# Nanobody replacements against ribulose-phosphate 3-epimerase

The target is ribulose-phosphate 3-epimerase from Bacteria candidate phyla.

Target sequence: MVSICPTVTTDNPATYRLQIEQTLGYAHRLHIDLSDGIFTNNKLIDIDEVWWPGGVRADLHVMYADPFEHAQALIALQPQLVIVHAEAEGDFGAFADRLRHHGIEAGVALLPQTPVSAIAPALDLIDHVLIFSGNLGHFGGLADLKLLEKVQEVRRLKPTVEIGWDGGVNDQNAKTLADAGVDVLNVGGFLHGAQDPTAAYYALQAAVTGQAAAQQSPTQSRTTEDEQDEFPWKPLDDDEDGLF

Starting nanobody, numbered sequentially along the chain: EVQLVESGGGLVQPGGSLRLSCAASGRTDSIYLMAWFRQAPGQEREFVAGISLDGGFTLYADSVRGRFTNSRDNSKNTLYLQMNSLRAEDTAVYYCAAGRSKSSLLPVLEEVIDYWGQGTLVTVSS

Folding the sequences together gives this model.
């Protein structure tokens, strides 16, 4: 099953809230972009400003030059997945072990020019490989379908690893990406720029399955393996419960 | 101005062992990774093993995992490759490599290597 995950990409807390609110009617998994302004030209939302609704899975895409200096803060957020770049500085092995100790999955993103061979020896430590095709640190970009050869290579090397795609996903290419073996489609501009983001989400879902877009319905079922909890929507702030 | 000098190559029987050494000299304070690559006749040069000098993180190519061990001597700026259970397909020229990249993953790529040794030949033959 392919997951369609809206991205959250901004440096502004008010815009961050708006992007989250736009997803509340359909999203069960979010892709939250972080950037230090060094790895990319644009600094994005600070770690201490990050939150997401209760009952929603969060993937943190950490575009930092040295993400490992921030390990404690990232772990304190209790996301389900932290993705760092293969090009980032630091000891990935120690970082992945620390994430796993706290029940957090470890992912590695590849810039377009970085081959899969760079991560092949470390694949046992990697739960998620992100194929990056987008405009680093921004919404937009075009999906470079030549990068689908990376999807094939990753699948050959570790058939069970989750593969994500970030950059240029829309209703014209979503099925091609899914059919090529992408498990997670991270979608920014197509959803956030739509007049009706919920309808755009269901159009992507229909495109991936090869079906005509369904009429919007509150009962339209999710087709993912996520088991969501019926918890009330609550931000994950204030670590007072001490269950880390 | 980092110089890398390999030693320890030679002829060995299948199932045997060798230990390669790479001595680094010169401006070594700027080196954050060291690695071994190898090139068999008619093949492209391939990654064998790498180590990040600041964190001790070690990577191995799948073909050598469990048989080869990368290690370093902090006092001598020396990288070692202990090669056990050698096979005919391990026959190659082995190159010591070093770089200024601080990434623990990128040492697999030749593109991030700044310095190369001249190589030492390992022949595994009955």
């Amino acid at each position: 099953m392919v997951s369609i995950c809206p991205t959250v990409t901004t440096d502004n807390p008010a815009t961050y809230r708006l992007q989250i609110e736009q997803t509340l009617g359909y999203a069960h998994r979010l892709h939250i972009d972080l950037s230090d302004g060094i790895f990319t030209n644009n600094k994005l939302i600070d770690i201490d400003e990050v939150w997401w609704p209760g009952g929603v899975r969060a993937d943190l895409h950490v575009m930092y030059a040295d993400p490992f200096e921030h390990a404690q803060a990232l772990i304190a957020l209790q996301p389900q997945l932290v993705i760092v770049h293969a090009e980032a500085e630091g000891d990935f092995g120690a970082f992945a072990d620390r994430l796993r100790h706290h029940g957090i999955e470890a992912g590695v993103a590849l810039l377009p020019q970085t081959p899969v061979s760079a991560i092949a020896p470390a694949l046992d430590l990697i739960d998620h490989v992100l194929i990056f095709s987008g405009n680093l640190g921004h919404f937009g970009g075009l999906a470079d379908l030549k990068l689908l050869e990376k999807v094939q290579e990753v699948r050959r090397l570790k058939p069970t690893v989750e593969i994500g795609w970030d950059g240029g996903v829309n209703d014209q290419n979503a099925k091609t990406l899914a059919d090529a073996g992408v498990d997670v489609l991270n979608v920014g501009g197509f959803l956030h720029g739509a007049q009706d983001p919920t309808a755009a989400y269901y159009a992507l879902q229909a495109a991936v399955t090869g079906q005509a877009a369904a009429q919007q319905s509150p009962t339209q079922s999710r087709t993912t393996e996520d088991e969501q909890d019926e918890f009330p929507w609550k931000p994950l702030d204030d670590d007072e419960d001490g269950l880390f | 101005e980092v110089q890398l000098v390999e030693s320890g190559g030679g002829l060995v029987q299948p199932g045997g062992s060798l230990r390669l050494s790479c001595a680094a000299s010169g401006r070594t304070d700027s080196i954050y990774l060291m690695a071994w690559f190898r090139q068999a006749p008619g093949q492209e040069r391939e990654f064998v093993a790498g180590i990040s000098l600041d964190g001790g993180f070690t990577l191995y190519a799948d073909s050598v995992r469990g048989r080869f061990t990368n290690s370093r001597d902090n006092s001598k700026n020396t990288l070692y490759l202990q090669m056990n259970s050698l096979r005919a397909e391990d026959t190659a020229v082995y190159y010591c490599a070093a770089g200024r990249s601080k990434s623990s993953l990128l040492p697999v790529l030749e593109e991030v290597i700044d310095y190369w040794g001249q190589g030492t030949l390992v022949t595994v033959s009955s």

All structures and outcomes here are computed rather than measured, so real binding may differ.

## Round 1: F57W/L106V/V108H

F57W/L106V/V108H comes out far behind the starting design in the prediction. In the starting binder, F57 of CDR2 lies against target D91, G93 and L125. In CDR3, L106 touches target A86 and E87, while the binder's V108 meets target A118 and P121. The replacements enlarge the first side chain, shorten the second and make the third polar. The variant cannot be placed reliably on the target, and any of these changes could be responsible.

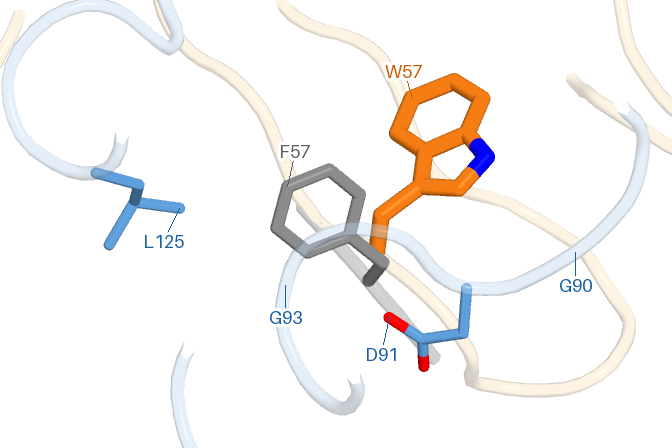
F57W laid onto the earlier pose near target G90, D91, G93 and L125, with the old side chain gray, the new one orange and target residues blue. Here and below, any dashes link polar atoms that lie close in one sampled model; the text counts only contacts that most of the models share.

## Round 2: G55F/F57W/L105M

With G55F/F57W/L105M, the prediction falls far behind the best design so far. Binder G55 has no lasting contact, but L105 in CDR3 nestles against target A86, F92 and V108, a hydrophobic patch well suited to leucine. Methionine keeps that character with a different shape, while the other replacements crowd large rings into CDR2. No dependable binding mode emerges. F57W recurs here, but again in company, so its own effect is unknown.

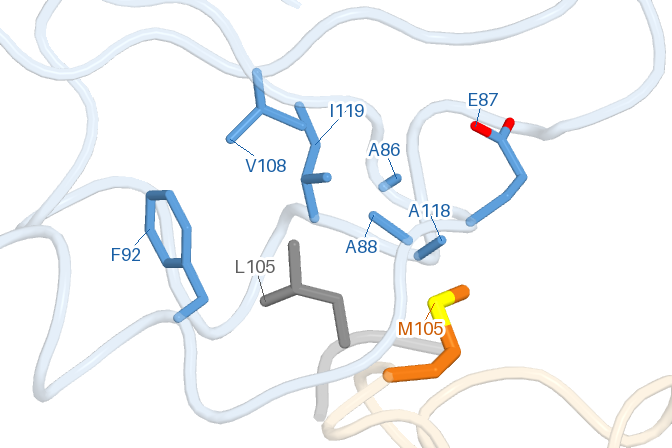
L105M laid onto the earlier pose, with target residues including A86, F92 and V108.

## Round 3: G55A/K102H/S103N

G55A/K102H/S103N also lands far behind. Binder K102 rests against target E89 and shares a main-chain hydrogen bond with G90, and binder S103 hydrogen-bonds to the backbone of target A86. Histidine and asparagine may fit this target loop less well, or alanine may restrict a turn that glycine allows. The variant's position is too uncertain to tell these possibilities apart.

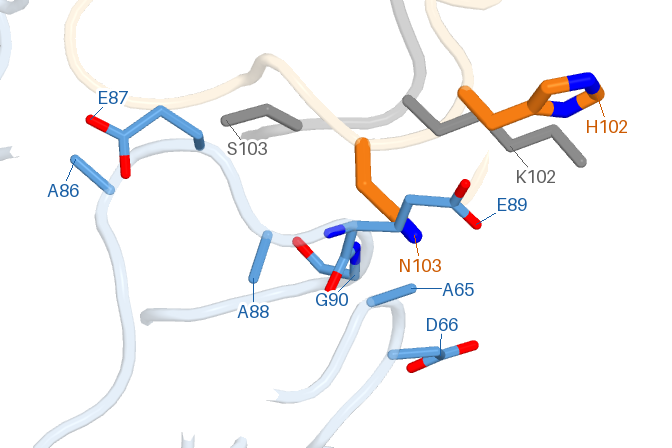
S103N and K102H laid onto the earlier pose beside the target loop from A86 to G90.

## Round 4: L105M/V108M/L109I

The prediction puts L105M/V108M/L109I well behind the best design so far. These CDR3 positions form a hydrophobic face: L105 reaches toward target F92, binder V108 covers target A118 and P121, and L109 lies on target P115 and A118. All the new side chains are hydrophobic too, yet the complex is no longer well defined. I infer that shape matters somewhere on this face.

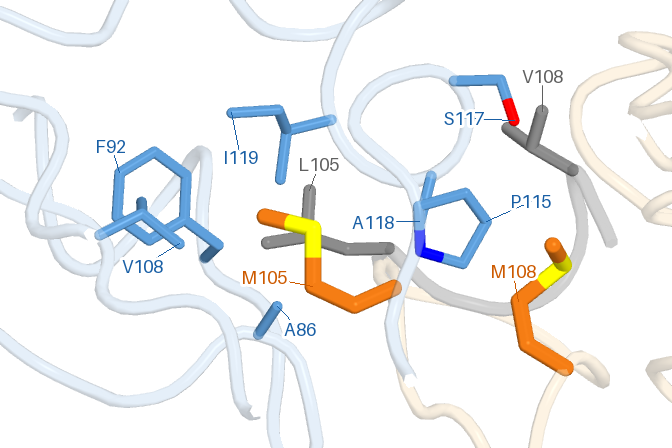
L105M and V108M near target F92, V108, P115 and A118.

## Round 5: L105R

L105R alone leaves the design far behind in the prediction, with no reliable placement. Leucine offers a compact nonpolar end to target A86, F92 and V108, whereas arginine brings a long, charged side chain that needs water or polar partners. The likely reading is that this patch requires a closely fitting hydrophobic residue, which is also compatible with the methionine variants.

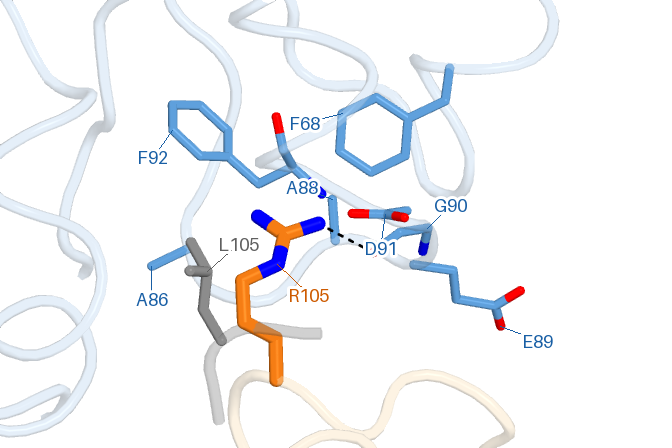
L105R with nearby target residues, including A86, D91 and F92.

## Round 6: S52R

S52R comes out ahead in the prediction and becomes the best design so far. Serine at this CDR2 position makes no persistent contact, while arginine reaches target D91 and lies against it. The extra reach probably accounts for the gain. Positive charge could help beside an aspartate, although the modelled contact is packing rather than a salt bridge.

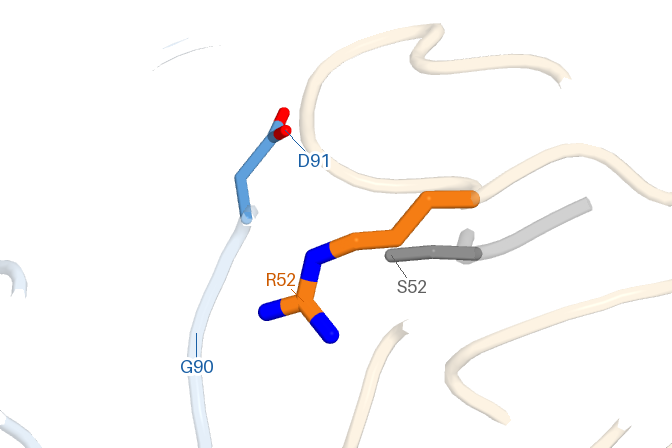
S52R beside target G90 and D91.

## Round 7: R52W/L106F/L109F

R52W/L106F/L109F drops a long way behind the S52R design. Before the change, binder R52 touches target D91, L106 touches A86 and E87, and L109 spans P115, S117 and A118. Rigid aromatic rings now replace all three, and the nanobody finds no convincing position. Excess bulk is a plausible cause, though it cannot be assigned to one site.

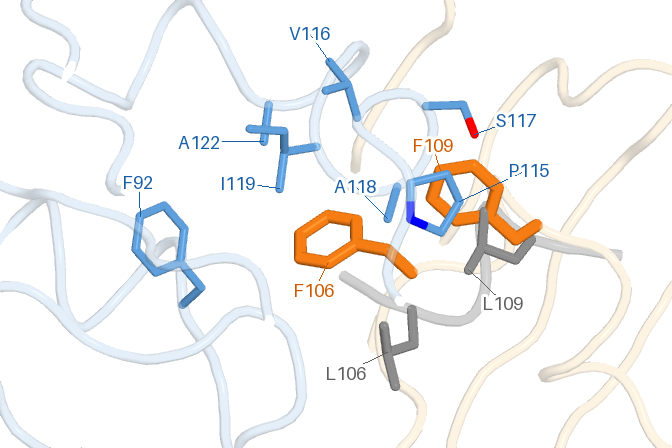
L106F and L109F laid onto the earlier pose near target F92, P115, S117 and A118.

## Round 8: L109G

On its own, L109G puts the design far behind, and the predicted complex loses definition. Glycine removes the side chain that covers target P115, S117 and A118, where a loop runs into a helix. It also makes CDR3 more flexible. Leucine therefore seems to matter here, through its packing, its support of the loop or both.

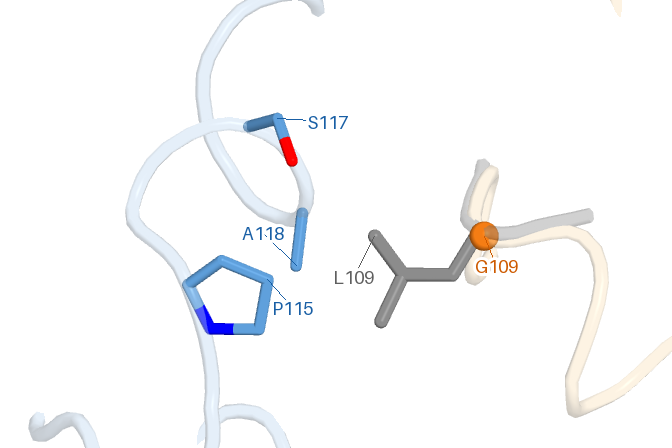
L109G opposite target P115, S117 and A118.

## Round 9: D54S/P107M/E111D

D54S/P107M/E111D moves ahead in the prediction, and all three replacements are carried forward. Binder D54 in CDR2 has no regular contact, and the new serine only grazes target D91. CDR3 positions 107 and 111 make no lasting contact before or after. Removing a negative charge near D91 might help, but the contacts do little to explain the gain, and it belongs to the set as a whole.

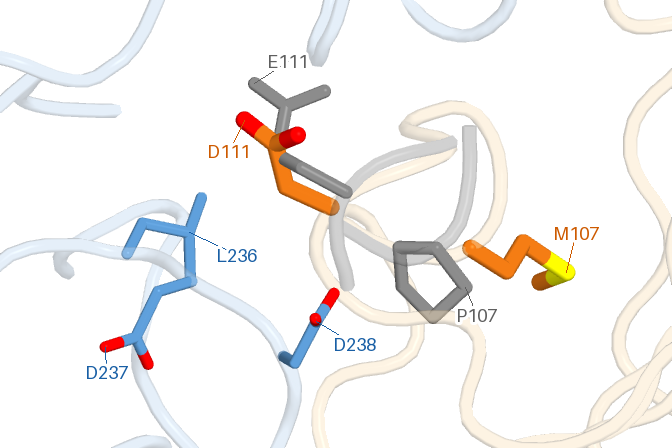
E111D and P107M, with the old binder laid onto the new pose, near target L236, D237 and D238.

## Round 10: S104D

S104D finishes far behind the best design so far. Binder S104 in CDR3 hydrogen-bonds to the backbone of target G90 and F92, and its own main chain pairs with G90. Aspartate keeps the bond to F92 but loses those to G90, and it sets a negative charge close to target D91. Binder R52 picks up a bond to the G90 backbone, which does not make up the difference. Repulsion and lost hydrogen bonds probably both count, suggesting that the site suits a small, neutral hydroxyl.

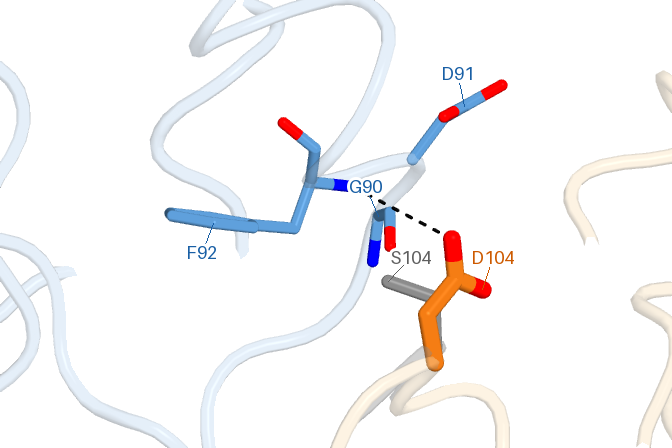
S104D beside target G90, D91 and F92.

## Round 11: F57Q/S103D/L109P

For F57Q/S103D/L109P, the prediction is again far behind, without a trustworthy binding mode. The binder gives up the F57 ring on target G93 and L125 and the L109 side chain on P115 and A118, with proline also constraining the CDR3 backbone. S103, which bonds to the backbone of target A86 and A88, becomes an acid facing a loop that already carries E87 and E89. Each is a plausible liability.

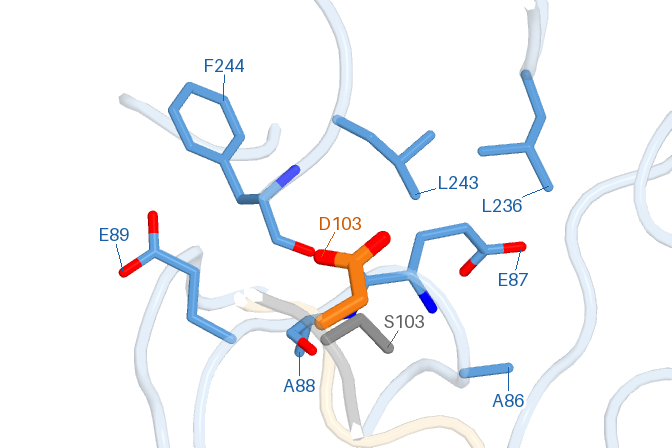
S103D laid onto the earlier pose near target A86, E87, A88 and E89.

## Round 12: S101V/S104G/L109Q

S101V/S104G/L109Q trails far behind in the prediction. Binder S101 has no stable contact to lose. Glycine at 104, however, removes the hydroxyl facing the backbone of target G90 and F92, and glutamine at 109 presents a polar amide to P115 and A118. The placement becomes unreliable, in keeping with the earlier single replacements at 104 and 109, though the effects cannot be separated here.

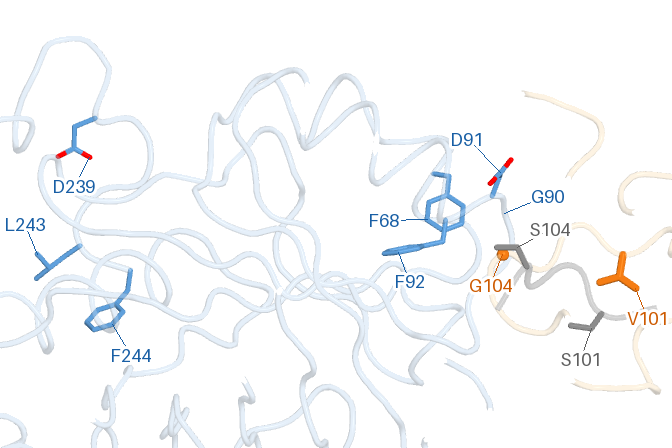
S104G and S101V, with target residues including G90, D91 and F92.

## Round 13: I113Y

I113Y comes out about level with the best design so far and is not kept. Neither isoleucine nor tyrosine at this CDR3 position touches the target consistently, which probably explains the tolerance. Elsewhere, the binder's framework residue F47 loses its contact with target P121, at no evident overall cost.

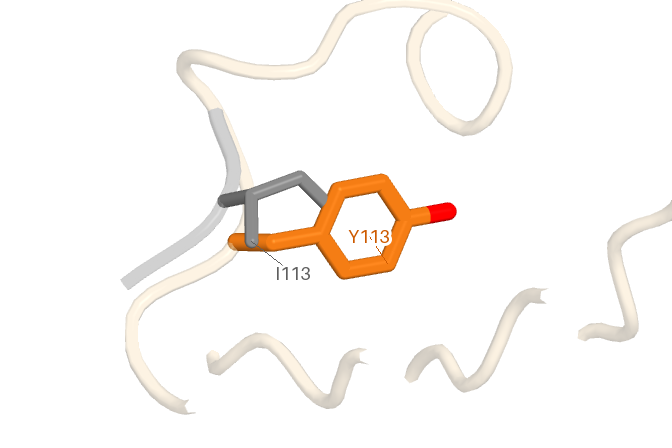
I113Y, with no target residue close enough to be drawn.

## Round 14: R52Q/S103K/I113H

R52Q/S103K/I113H pulls ahead in the prediction and becomes the best design so far. Binder Q52 still lies against target D91 but gives up arginine's contact with G90, so a positive charge is apparently not essential there. K103 trades serine's bonds to the backbone of target A86 and A88 for packing along E87 and A88, where a long, positive side chain plausibly suits the acidic loop. H113 stays clear of the target, and binder F57 gains a contact with target F92. No variant isolates which replacement helps.

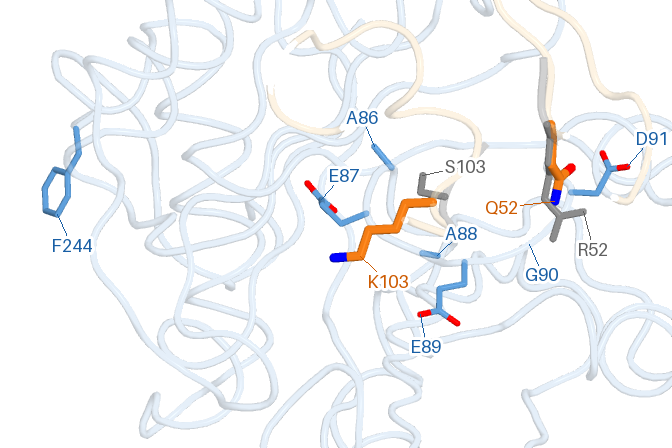
S103K and R52Q along the target stretch from A86 to D91.

## Round 15: G55D/L59D/L105I

G55D/L59D/L105I falls far behind, and the nanobody has no clear position on the target. Binder G55 only brushes target D91, so aspartate there could bring like charges together. L59 in CDR2 covers target P121 and A122, a nonpolar helical surface poorly suited to an acid. Isoleucine at 105 moves the side-chain branch toward the backbone, which may spoil the fit against target A86, F92 and V108. Any or all could contribute.

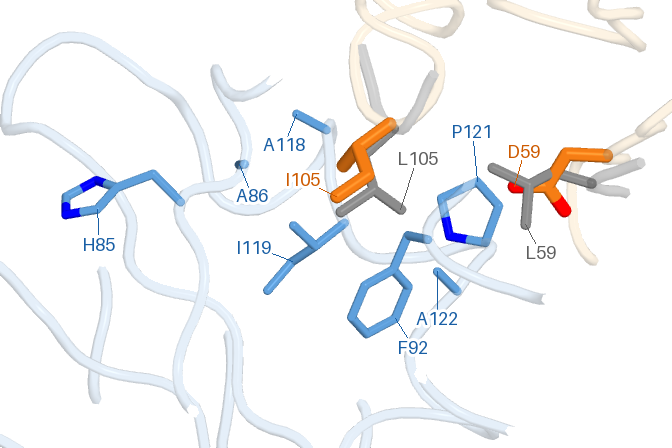
L105I and L59D near target A86, F92, P121 and A122.

## Round 16: L59T

L59T comes out behind in the prediction, though by less than the preceding variant. Threonine still touches target P121 and adds a hydrogen bond to its backbone, but it no longer reaches A122. Binder F57 also loses its contact with target F92. Leucine's broader nonpolar coverage seems to be worth more than the new bond, a reading that also fits the aspartate variant.

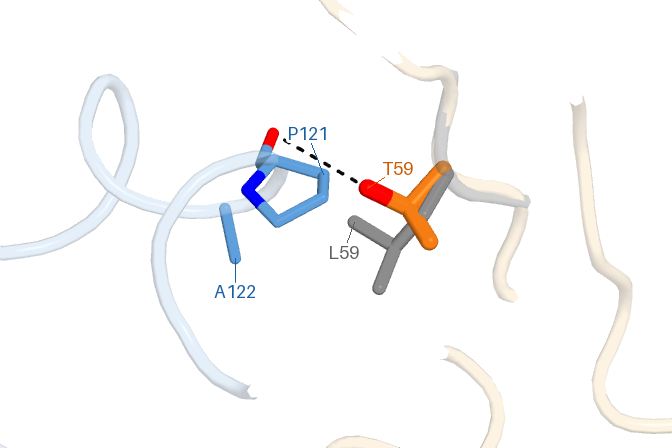
L59T beside target P121 and A122.

## The final design and what the target favors

The best design overall comes from round 14. It carries S52Q/D54S/S103K/P107M/E111D/I113H relative to the start and comes out far ahead of it in the prediction, with a confidently modelled interface.

Final sequence: EVQLVESGGGLVQPGGSLRLSCAASGRTDSIYLMAWFRQAPGQEREFVAGIQLSGGFTLYADSVRGRFTNSRDNSKNTLYLQMNSLRAEDTAVYYCAAGRSKKSLLMVLEDVHDYWGQGTLVTVSS

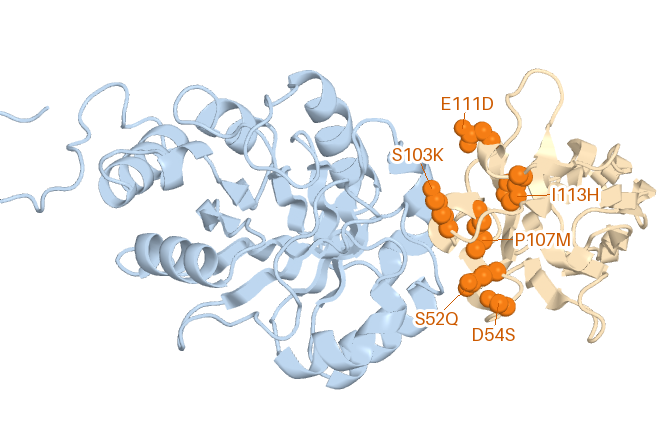
The whole final complex, with the target pale blue, the binder pale orange and the side chains that differ from the start as orange spheres.

The predictions favor keeping the binder's hydrophobic core: L105 against target A86, F92 and V108, L109 on P115 and A118, and L59 on P121 and A122. Single replacements support each of these leucines. Binder F57, L106 and V108 extend that surface, although they change only in combinations. From the framework, F47 touches target P121 and R65 bonds to its backbone.

Along the target's acidic loop, the predictions favor small, neutral S104 bonding to the backbone of G90 and F92, with binder K102 pairing its main chain with G90. A longer polar side chain at binder position 52 reaches target D91, and lysine at 103 fits beside E87 and A88 as part of a favorable combination.

The predicted gains come from around this core. They argue against putting negative charge near target D91, burying a charge at binder position 105, or trimming the leucines at 59 and 109. More tentatively, they also discourage adding several bulky rings or reshaping several hydrophobic contacts at once.